Substitutions in a nanobody directed at a Methylobacterium DUF6894 protein

The starting design was a 123-residue nanobody (VHH), modelled against a DUF6894 domain-containing protein from Methylobacterium. All structures and effects described here were predicted by computation rather than measured, and real binding may differ.

Target sequence: MARYFFDVHEAHSSIIDHEGVDCAEVSAVSEEALRALCEIAIDNPRKYLDQKLRIIVRDPGDEVVVTASLGLSLAWHAEDADARAA

Starting nanobody: DVQLVESGGGLVQPGGSLRLSCAASGFTFSLSSMGWFRQAPGKEREFIGAIRGDGSRTFYAISEKGRFTISRDNSKNTLYLQMNSLRPEDTAVYYCAKLMFFLNRQPSYPIYWGQGTLVTVSS

The two are predicted to dock like this:
Amino acid sequence: MARYFFDVHEAHSSIIDHEGVDCAEVSAVSEEALRALCEIAIDNPRKYLDQKLRIIVRDPGDEVVVTASLGLSLAWHAEDADARAA
Amino acid sequence: DVQLVESGGGLVQPGGSLRLSCAASGFTFSLSSMGWFRQAPGKEREFIGAIRGDGSRTFYAISEKGRFTISRDNSKNTLYLQMNSLRPEDTAVYYCAKLMFFLNRQPSYPIYWGQGTLVTVSS
């Protein structure tokens, strides 16, 4: 069990994790990061069409051990291409 | 629109128990982490604890010492706070909140709040 720190980065803001989360192993770290990305994105999917959401995980020695990112894309395949402007 | 409506507050004697509910709408409740906060008169809003969207993990602030239990019923879009062994210092307005994501503490991203329900612990 080790403590890992999950920093959240967007295009114009960052949240630095000063408290950390205890994880049993490195594979649990990557799962927690992926879950967090999805949870953030589901509240505002359109925000992540034009920017990436990143979580950078640091170990107790302040070394980056996992970087996870999420970006979305959307393409219309219809005559009315203006539908996506909104 | 996100809506969070707390209920179940009231007057209770020291040592008593109370169960608060938070009815949620306007978002995918079962995928959202939720939290409970409280604000005592003249004090800043205090974090009580949080629960992951699927209910698989919970986190409690140390000050609660096992007296409070957070649970959720995703079929009813309702968040609960069971409070036991209540003390006069638990007197506060209790708020449920939608969290941006869950780890083991409240992140600094914007949170949607309910209007609160008053709990008064007095003899």
């Amino acid at each position: 069990m080790a403590r890992y720190f999950f920093d959240v980065h967007e295009a114009h803001s960052s949240i630095i994790d000063h408290e950390g989360v205890d994880c049993a192993e490195v594979s649990a770290v990557s799962e927690e990061a992926l879950r967090a990305l999805c949870e953030i994105a589901i509240d505002n999917p359109r925000k992540y069409l034009d920017q990436k959401l990143r979580i950078i995980v640091r170990d107790p020695g302040d070394e980056v051990v996992v970087t996870a990112s999420l970006g979305l894309s959307l393409a219309w395949h219809a005559e009315d291409a203006d539908a996506r402007a909104a | 629109d996100v809506q969070l409506v707390e209920s179940g507050g009231g007057l209770v004697q020291p040592g008593g128990s109370l169960r608060l509910s938070c009815a949620a709408s306007g978002f995918t409740f079962s995928l959202s982490s939720m939290g409970w906060f409280r604000q005592a008169p003249g004090k800043e809003r205090e974090f009580i604890g949080a629960i992951r969207g699927d209910g698989s993990r919970t986190f409690y602030a140390i000050s609660e010492k096992g007296r409070f239990t957070i649970s959720r019923d995703n079929s009813k879009n309702t968040l609960y706070l069971q409070m036991n062994s209540l003390r006069p210092e638990d007197t506060a307005v209790y708020y449920c909140a939608k969290l941006m994501f869950f780890l083991n503490r409240q992140p600094s991203y914007p949170i949607y709040w309910g209007q609160g329900t008053l709990v008064t612990v007095s003899s």

Residues are numbered sequentially along each chain, without an antibody numbering scheme.

The nanobody lay across a helical surface of the target and the neighbouring strands. Its CDR3 supplied a hydrophobic centre: Phe101 rested against target Val8, Ala36, Glu39 and Ile40, Met100 against target Ile40, Leu103 against target Phe6 and Val21, and Tyr109 against target Ile15. In CDR1, Leu31 met target Ile42.

Polar contacts ran along the helix. Binder Ser33 and the backbone of binder Phe102 hydrogen-bonded to target Glu39. Salt bridges joined binder Lys98 to target Asp43, binder Asp54 to target Arg35, and binder Arg52 and Arg57 to target Glu32. Each variant below was made from, and compared with, the best design up to that point, called the baseline.

1. Given I111F in CDR3, predicted binding rose sharply. Neither the isoleucine nor the larger, aromatic phenylalanine held a steady contact with the target, so the contacts did not explain the gain. The substitution was carried forward.

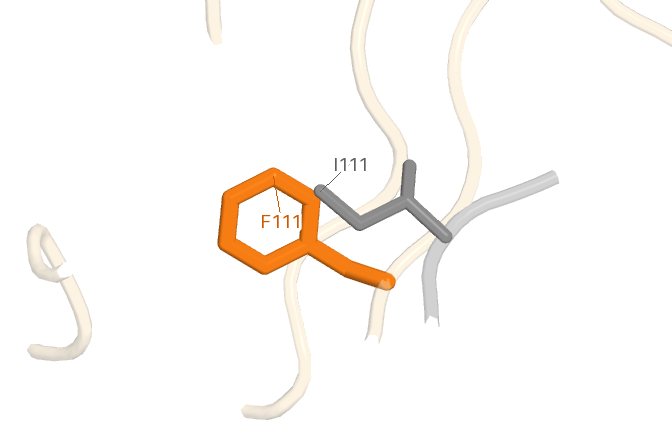
The I111F site, with no target residue near enough to draw; in the close-ups, old side chains are gray, new ones orange and target residues blue. In every panel, a dashed line is a polar contact in that particular model; a bond that most other predictions lack is treated as absent in the text.

2. Under L31I, K98L, F102L and L103Y, the modelled interface became much weaker. Leucine at 98 had no charge with which to keep the salt bridge to target Asp43. Tyr103 gained a hydrogen bond to target Glu32 but lost contact with target Phe6. Ile31 leaned on target Ile42, and Leu102 retained the backbone bond to target Glu39. The lost ion pair and hydrophobic contact were plausible causes, though neither was isolated. The baseline stood.

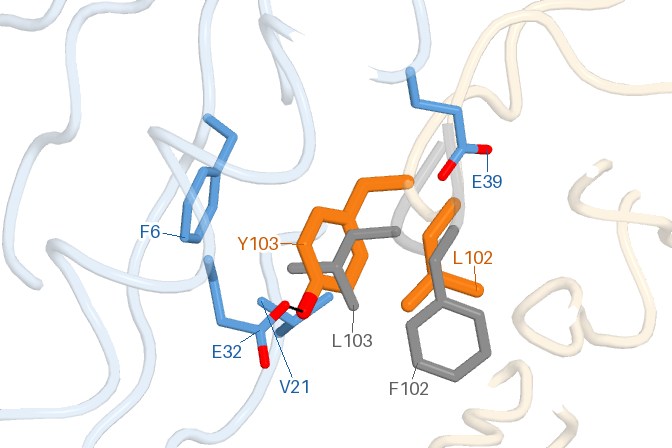
L103Y and F102L, with target Phe6, Val21, Glu32 and Glu39.

3. With Y109S in CDR3, predicted binding improved. The tyrosine had lain against target Ile15, which the small serine only grazed, but binder Gln106 gained a hydrogen bond to the backbone of target Glu19. Removing the ring may have let CDR3 settle more favourably against the target loop. Ser109 entered the baseline.

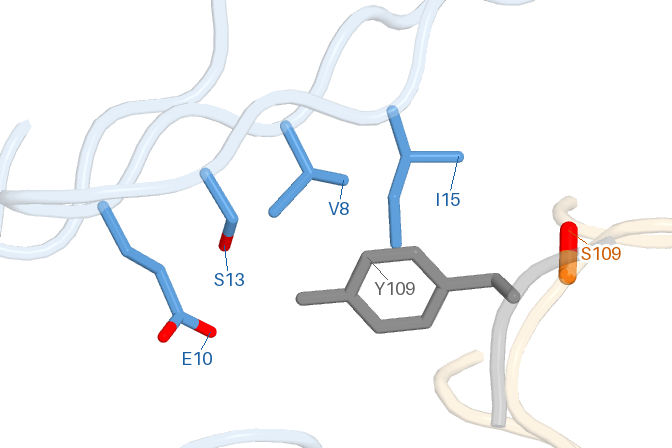
Y109S, with target Val8, Glu10, Ser13 and Ile15.

4. The variant combining L31F, M100L, S109D and P110Y had its computed binding roughly preserved. Phe31 made fuller contact with target Ile42, Leu100 exchanged target Ile15 for Val8 while keeping Ile40, and Tyr110 left target Ile15 to hydrogen-bond with target Lys47. Asp109 had no lasting partner. Binder Gln106 and Ser108 now touched target Ile15, but Gln106 lost its bonds to the backbone of target Ile16 and Glu19, and binder Arg105 left target Val21. Gains and losses may have cancelled, and the set was not kept.

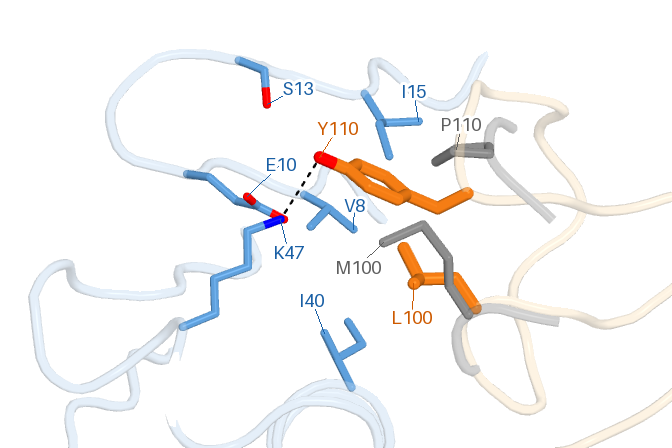
M100L and P110Y, with target Val8, Ile15, Ile40 and Lys47 among the residues drawn.

5. Once P110I was made in CDR3, the predicted interaction was strengthened. Proline had touched target Ile15, whereas isoleucine made no steady contact. Instead, binder Phe111 came to rest on that residue, while binder Met100 lost target Ile40. Because proline restricts the backbone, the benefit may have come from a change in loop shape. Ile110 was retained.

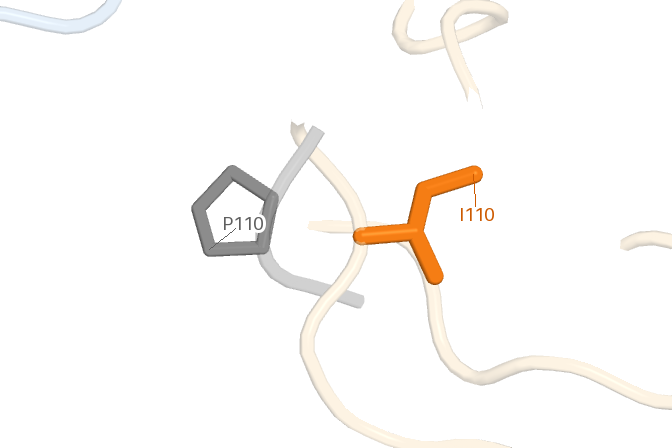
P110I, with the old binder laid onto the new pose and no target residue near enough to draw.

6. In silico, the affinity of the Q106Y variant declined relative to the baseline. In CDR3, Gln106 had hydrogen-bonded to the backbone of target Ile16, His18 and Glu19. Tyrosine kept the bonds to the latter two and added one to target Asp17, but lost Ile16. Elsewhere, binder Phe101 parted from target Phe6 and binder Phe111 from target Ile15, although binder Arg105 and Ser109 gained contacts. A flexible amide, able to donate and accept hydrogen bonds, probably fitted this loop better than a bulky phenol. Gln106 stayed.

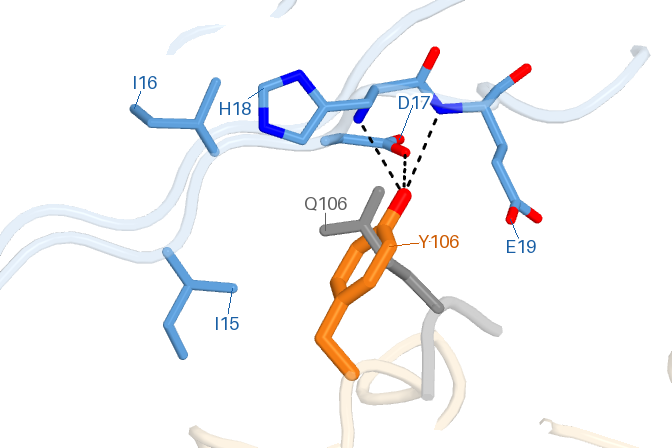
Q106Y, with target Ile15, Ile16, Asp17, His18 and Glu19.

7. Given F101E in CDR3, predicted binding dropped steeply. The phenyl ring had spanned Phe6 and Val8 on the target's strand and Ala36, Glu39 and Ile40 on its helix. Glutamate kept only the helical contacts. It also put a negative charge in a largely nonpolar site beside target Glu39, probably at a cost in both desolvation and repulsion. The substitution was discarded.

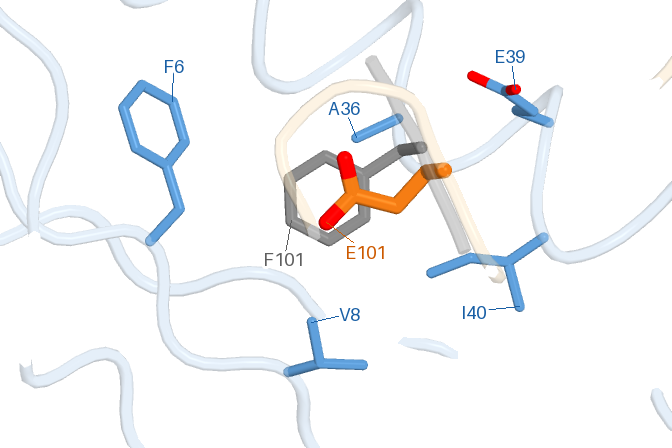
F101E, with target Phe6, Val8, Ala36, Glu39 and Ile40.

8. Under F101M, the modelled interface became far weaker. Methionine reached all the ring's partners except target Phe6, and binder Ser33 lost its backbone hydrogen bond to target Glu39. Since a neutral, hydrophobic replacement also fared badly, avoiding charge was apparently not enough. The site seemed to need the shape of the ring and its aromatic contact with target Phe6. Phe101 remained.

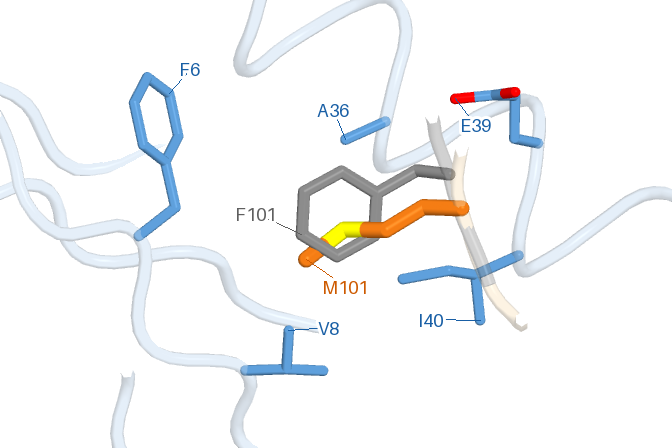
F101M, with target Phe6, Val8, Ala36, Glu39 and Ile40.

9. With L31F, R52Y, L103F and R105H, spread over all three CDRs, computed binding improved. Arg52 had formed a salt bridge with target Glu32 while sitting near the like charge of target Arg35. Neutral Tyr52 lay against both and hydrogen-bonded to the glutamate, plausibly easing the repulsion. Phe103 kept target Phe6, Val21 and Glu32 and extended to Cys23. His105 settled on target Val21, which arginine had only brushed, and Phe31 maintained contact with target Ile42. No single substitution could be credited, and all four entered the baseline.

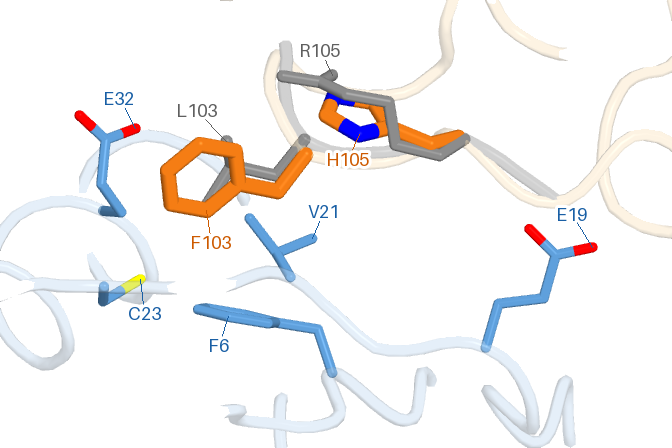
L103F and R105H, with target Phe6, Glu19, Val21, Cys23 and Glu32.

10. The F111Q variant had its predicted binding essentially preserved. Glutamine gave up the ring's contact with target Ile15, which therefore seemed dispensable in this background. The gain in variant 1 may thus have owed more to removing isoleucine than to adding a ring. The baseline kept Phe111.

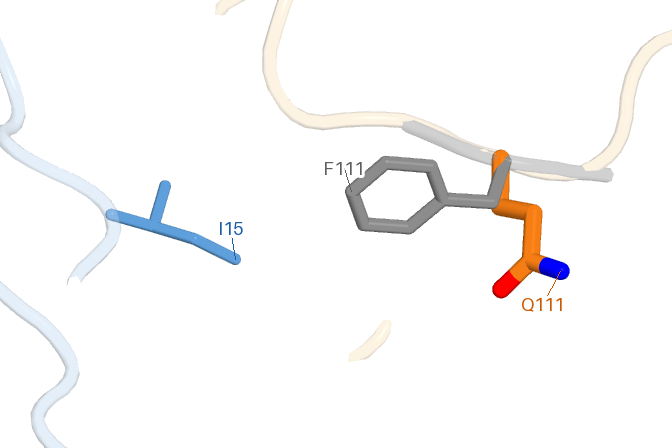
F111Q, with target Ile15.

11. Once F102E was made in CDR3, the predicted interaction was severely undermined. Phe102 had bonded to target Glu39 through its backbone, but the variant could not be placed reliably on the target, so its contacts were unknown. A carboxylate may have been repelled by the acidic helix, or the ring may have supported the shape of CDR3. Phe102 was kept.

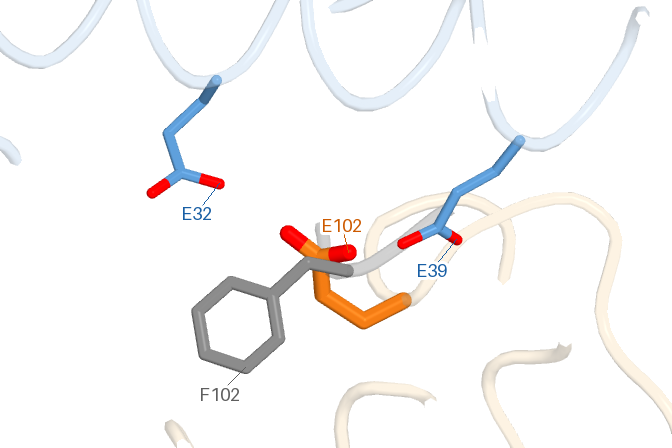
F102E, with target Glu32 and Glu39.

12. In silico, the affinity of the S32N variant was on par with the baseline. In CDR1, Ser32 had only skirted target Glu39 and Asp43, and the longer asparagine formed a hydrogen bond to the latter. Such a bond can yield little when it merely replaces bonds to water, as may have happened here. The substitution was not adopted.

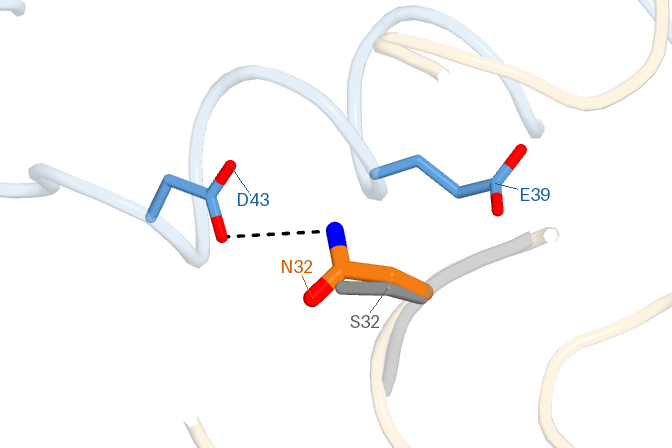
S32N, with target Glu39 and Asp43.

13. Given F31Y, F59W, F101Y and F103M, modelled binding fell markedly. Tyr31 and Trp59 retained their respective contacts with target Ile42 and Val21. However, Tyr101 and Met103 both lost target Phe6, and Met103 also lost target Cys23. Binder Ser33 gave up its backbone bond to target Glu39, and new hydrogen bonds from binder Tyr52 and His105 did not make up the deficit. Withdrawal from target Phe6 was a plausible cause, consistent with variants 7 and 8, though not isolated here. The baseline was unchanged.

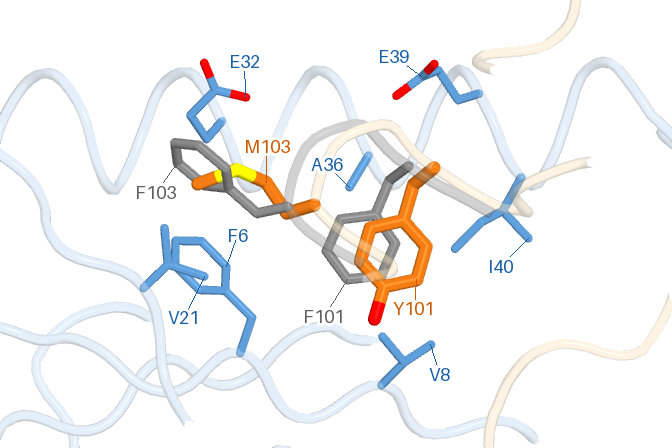
F101Y and F103M, with target Phe6, Val8, Val21, Glu32, Ala36, Glu39 and Ile40.

14. Under K98R, H105I, P107K and S109W, all in CDR3, the predicted interface became much weaker. In the baseline, Lys98 had paired with target Asp43 and His105 had rested on target Val21, while Pro107 and Ser109 made only glancing contacts. No dependable arrangement of the new complex emerged, so the loss could not be traced to any contact or substitution. None was carried forward.

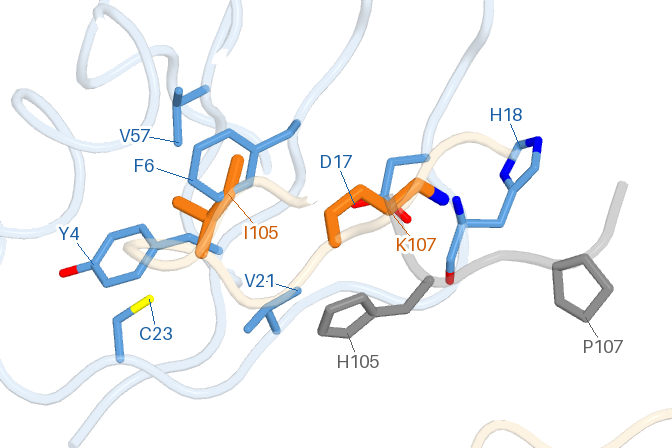
H105I and P107K, laid onto the earlier design's pose, with target residues including Phe6, Asp17, His18, Val21 and Cys23.

15. With F31L, Y52R, H105R and S109E, computed binding weakened greatly. Leu31 scarcely reached target Ile42, and Arg52 regained both its salt bridge to target Glu32 and its closeness to target Arg35. Arg105 traded target Val21 for salt bridges to target Asp17 and Glu19, while Glu109 lay against the nonpolar target Ile15. Binder Phe101 lost target Phe6, binder Phe103 lost target Cys23, and binder Gln106 lost its bond to target His18. Added ion pairs apparently did not compensate for a poorer fit. Three substitutions reversed parts of variant 9, but their effect could not be separated from that of S109E. The set was discarded.

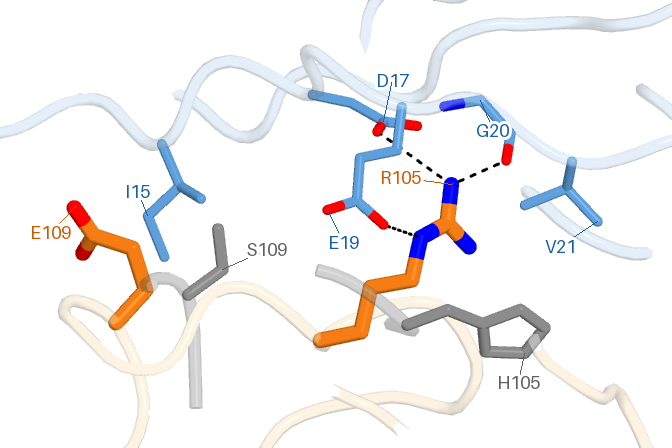
H105R and S109E, with target Ile15, Asp17, Glu19, Gly20 and Val21.

16. The F59M variant, altered in CDR2, showed little change in predicted binding. Methionine lay against target Val21 as phenylalanine had, suggesting that this position, unlike 101, did not depend on a ring. Phe59 remained in the baseline.

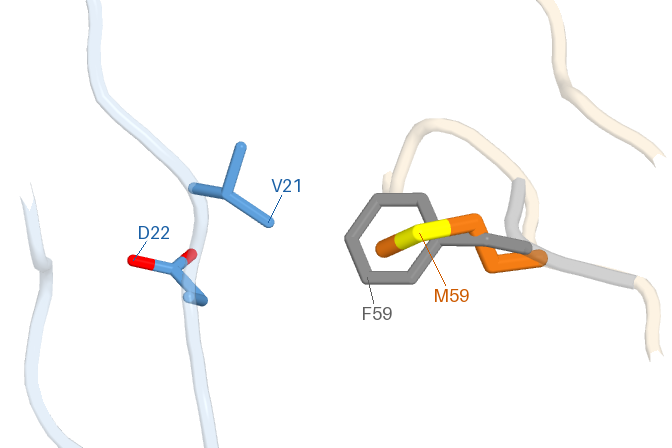
F59M, with target Val21 and Asp22.

17. Once F59V was made, the modelled interaction stayed about as strong as in the baseline. The short valine no longer held contact with target Val21. Taken with the methionine result, this suggested that the contact from position 59 contributed little. The substitution was not kept.

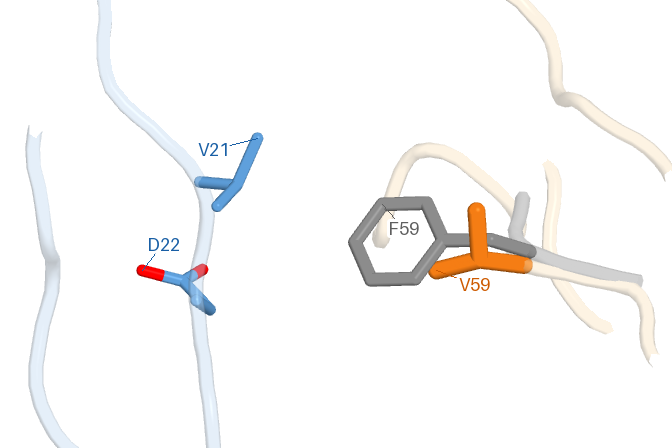
F59V, with target Val21 and Asp22.

The best design overall was variant 9, which carried L31F, R52Y, L103F, R105H, Y109S, P110I and I111F. It was predicted to bind far better than the starting design, and its interface was modelled with confidence.

Final nanobody: DVQLVESGGGLVQPGGSLRLSCAASGFTFSFSSMGWFRQAPGKEREFIGAIYGDGSRTFYAISEKGRFTISRDNSKNTLYLQMNSLRPEDTAVYYCAKLMFFFNHQPSSIFYWGQGTLVTVSS

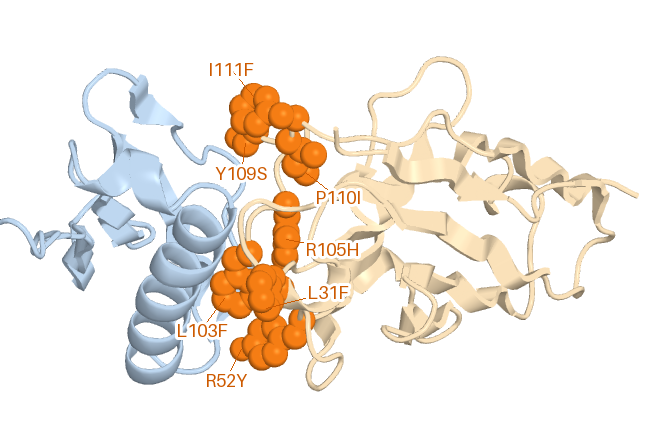
The whole final complex, with the target pale blue, the binder pale orange and the side chains that differ from the start as orange spheres.

The predictions favoured an aromatic centre in CDR3, with Phe101 between the target's helix and strand and Phe103 over target Phe6, Val21 and Cys23. Single substitutions gave direct support to Phe101, to Gln106 along the backbone of the target loop, and to serine over tyrosine at 109 and isoleucine over proline at 110. Phe103, Phe31 on target Ile42, Tyr52 beside target Glu32 and Arg35, and His105 on target Val21 were favoured as a group. The best design also kept polar anchors on the helix, none tested alone: Ser33 to target Glu39, Arg57 to target Glu32 and Lys98 to target Asp43.

Binder positions 32 and 59 tolerated the single substitutions tried, and 111 accepted glutamine in place of phenylalanine. The predictions argued against glutamate at 101 or 102, against changes that drew the binder away from target Phe6, and against adding hydrogen bonds or salt bridges at the expense of that hydrophobic centre.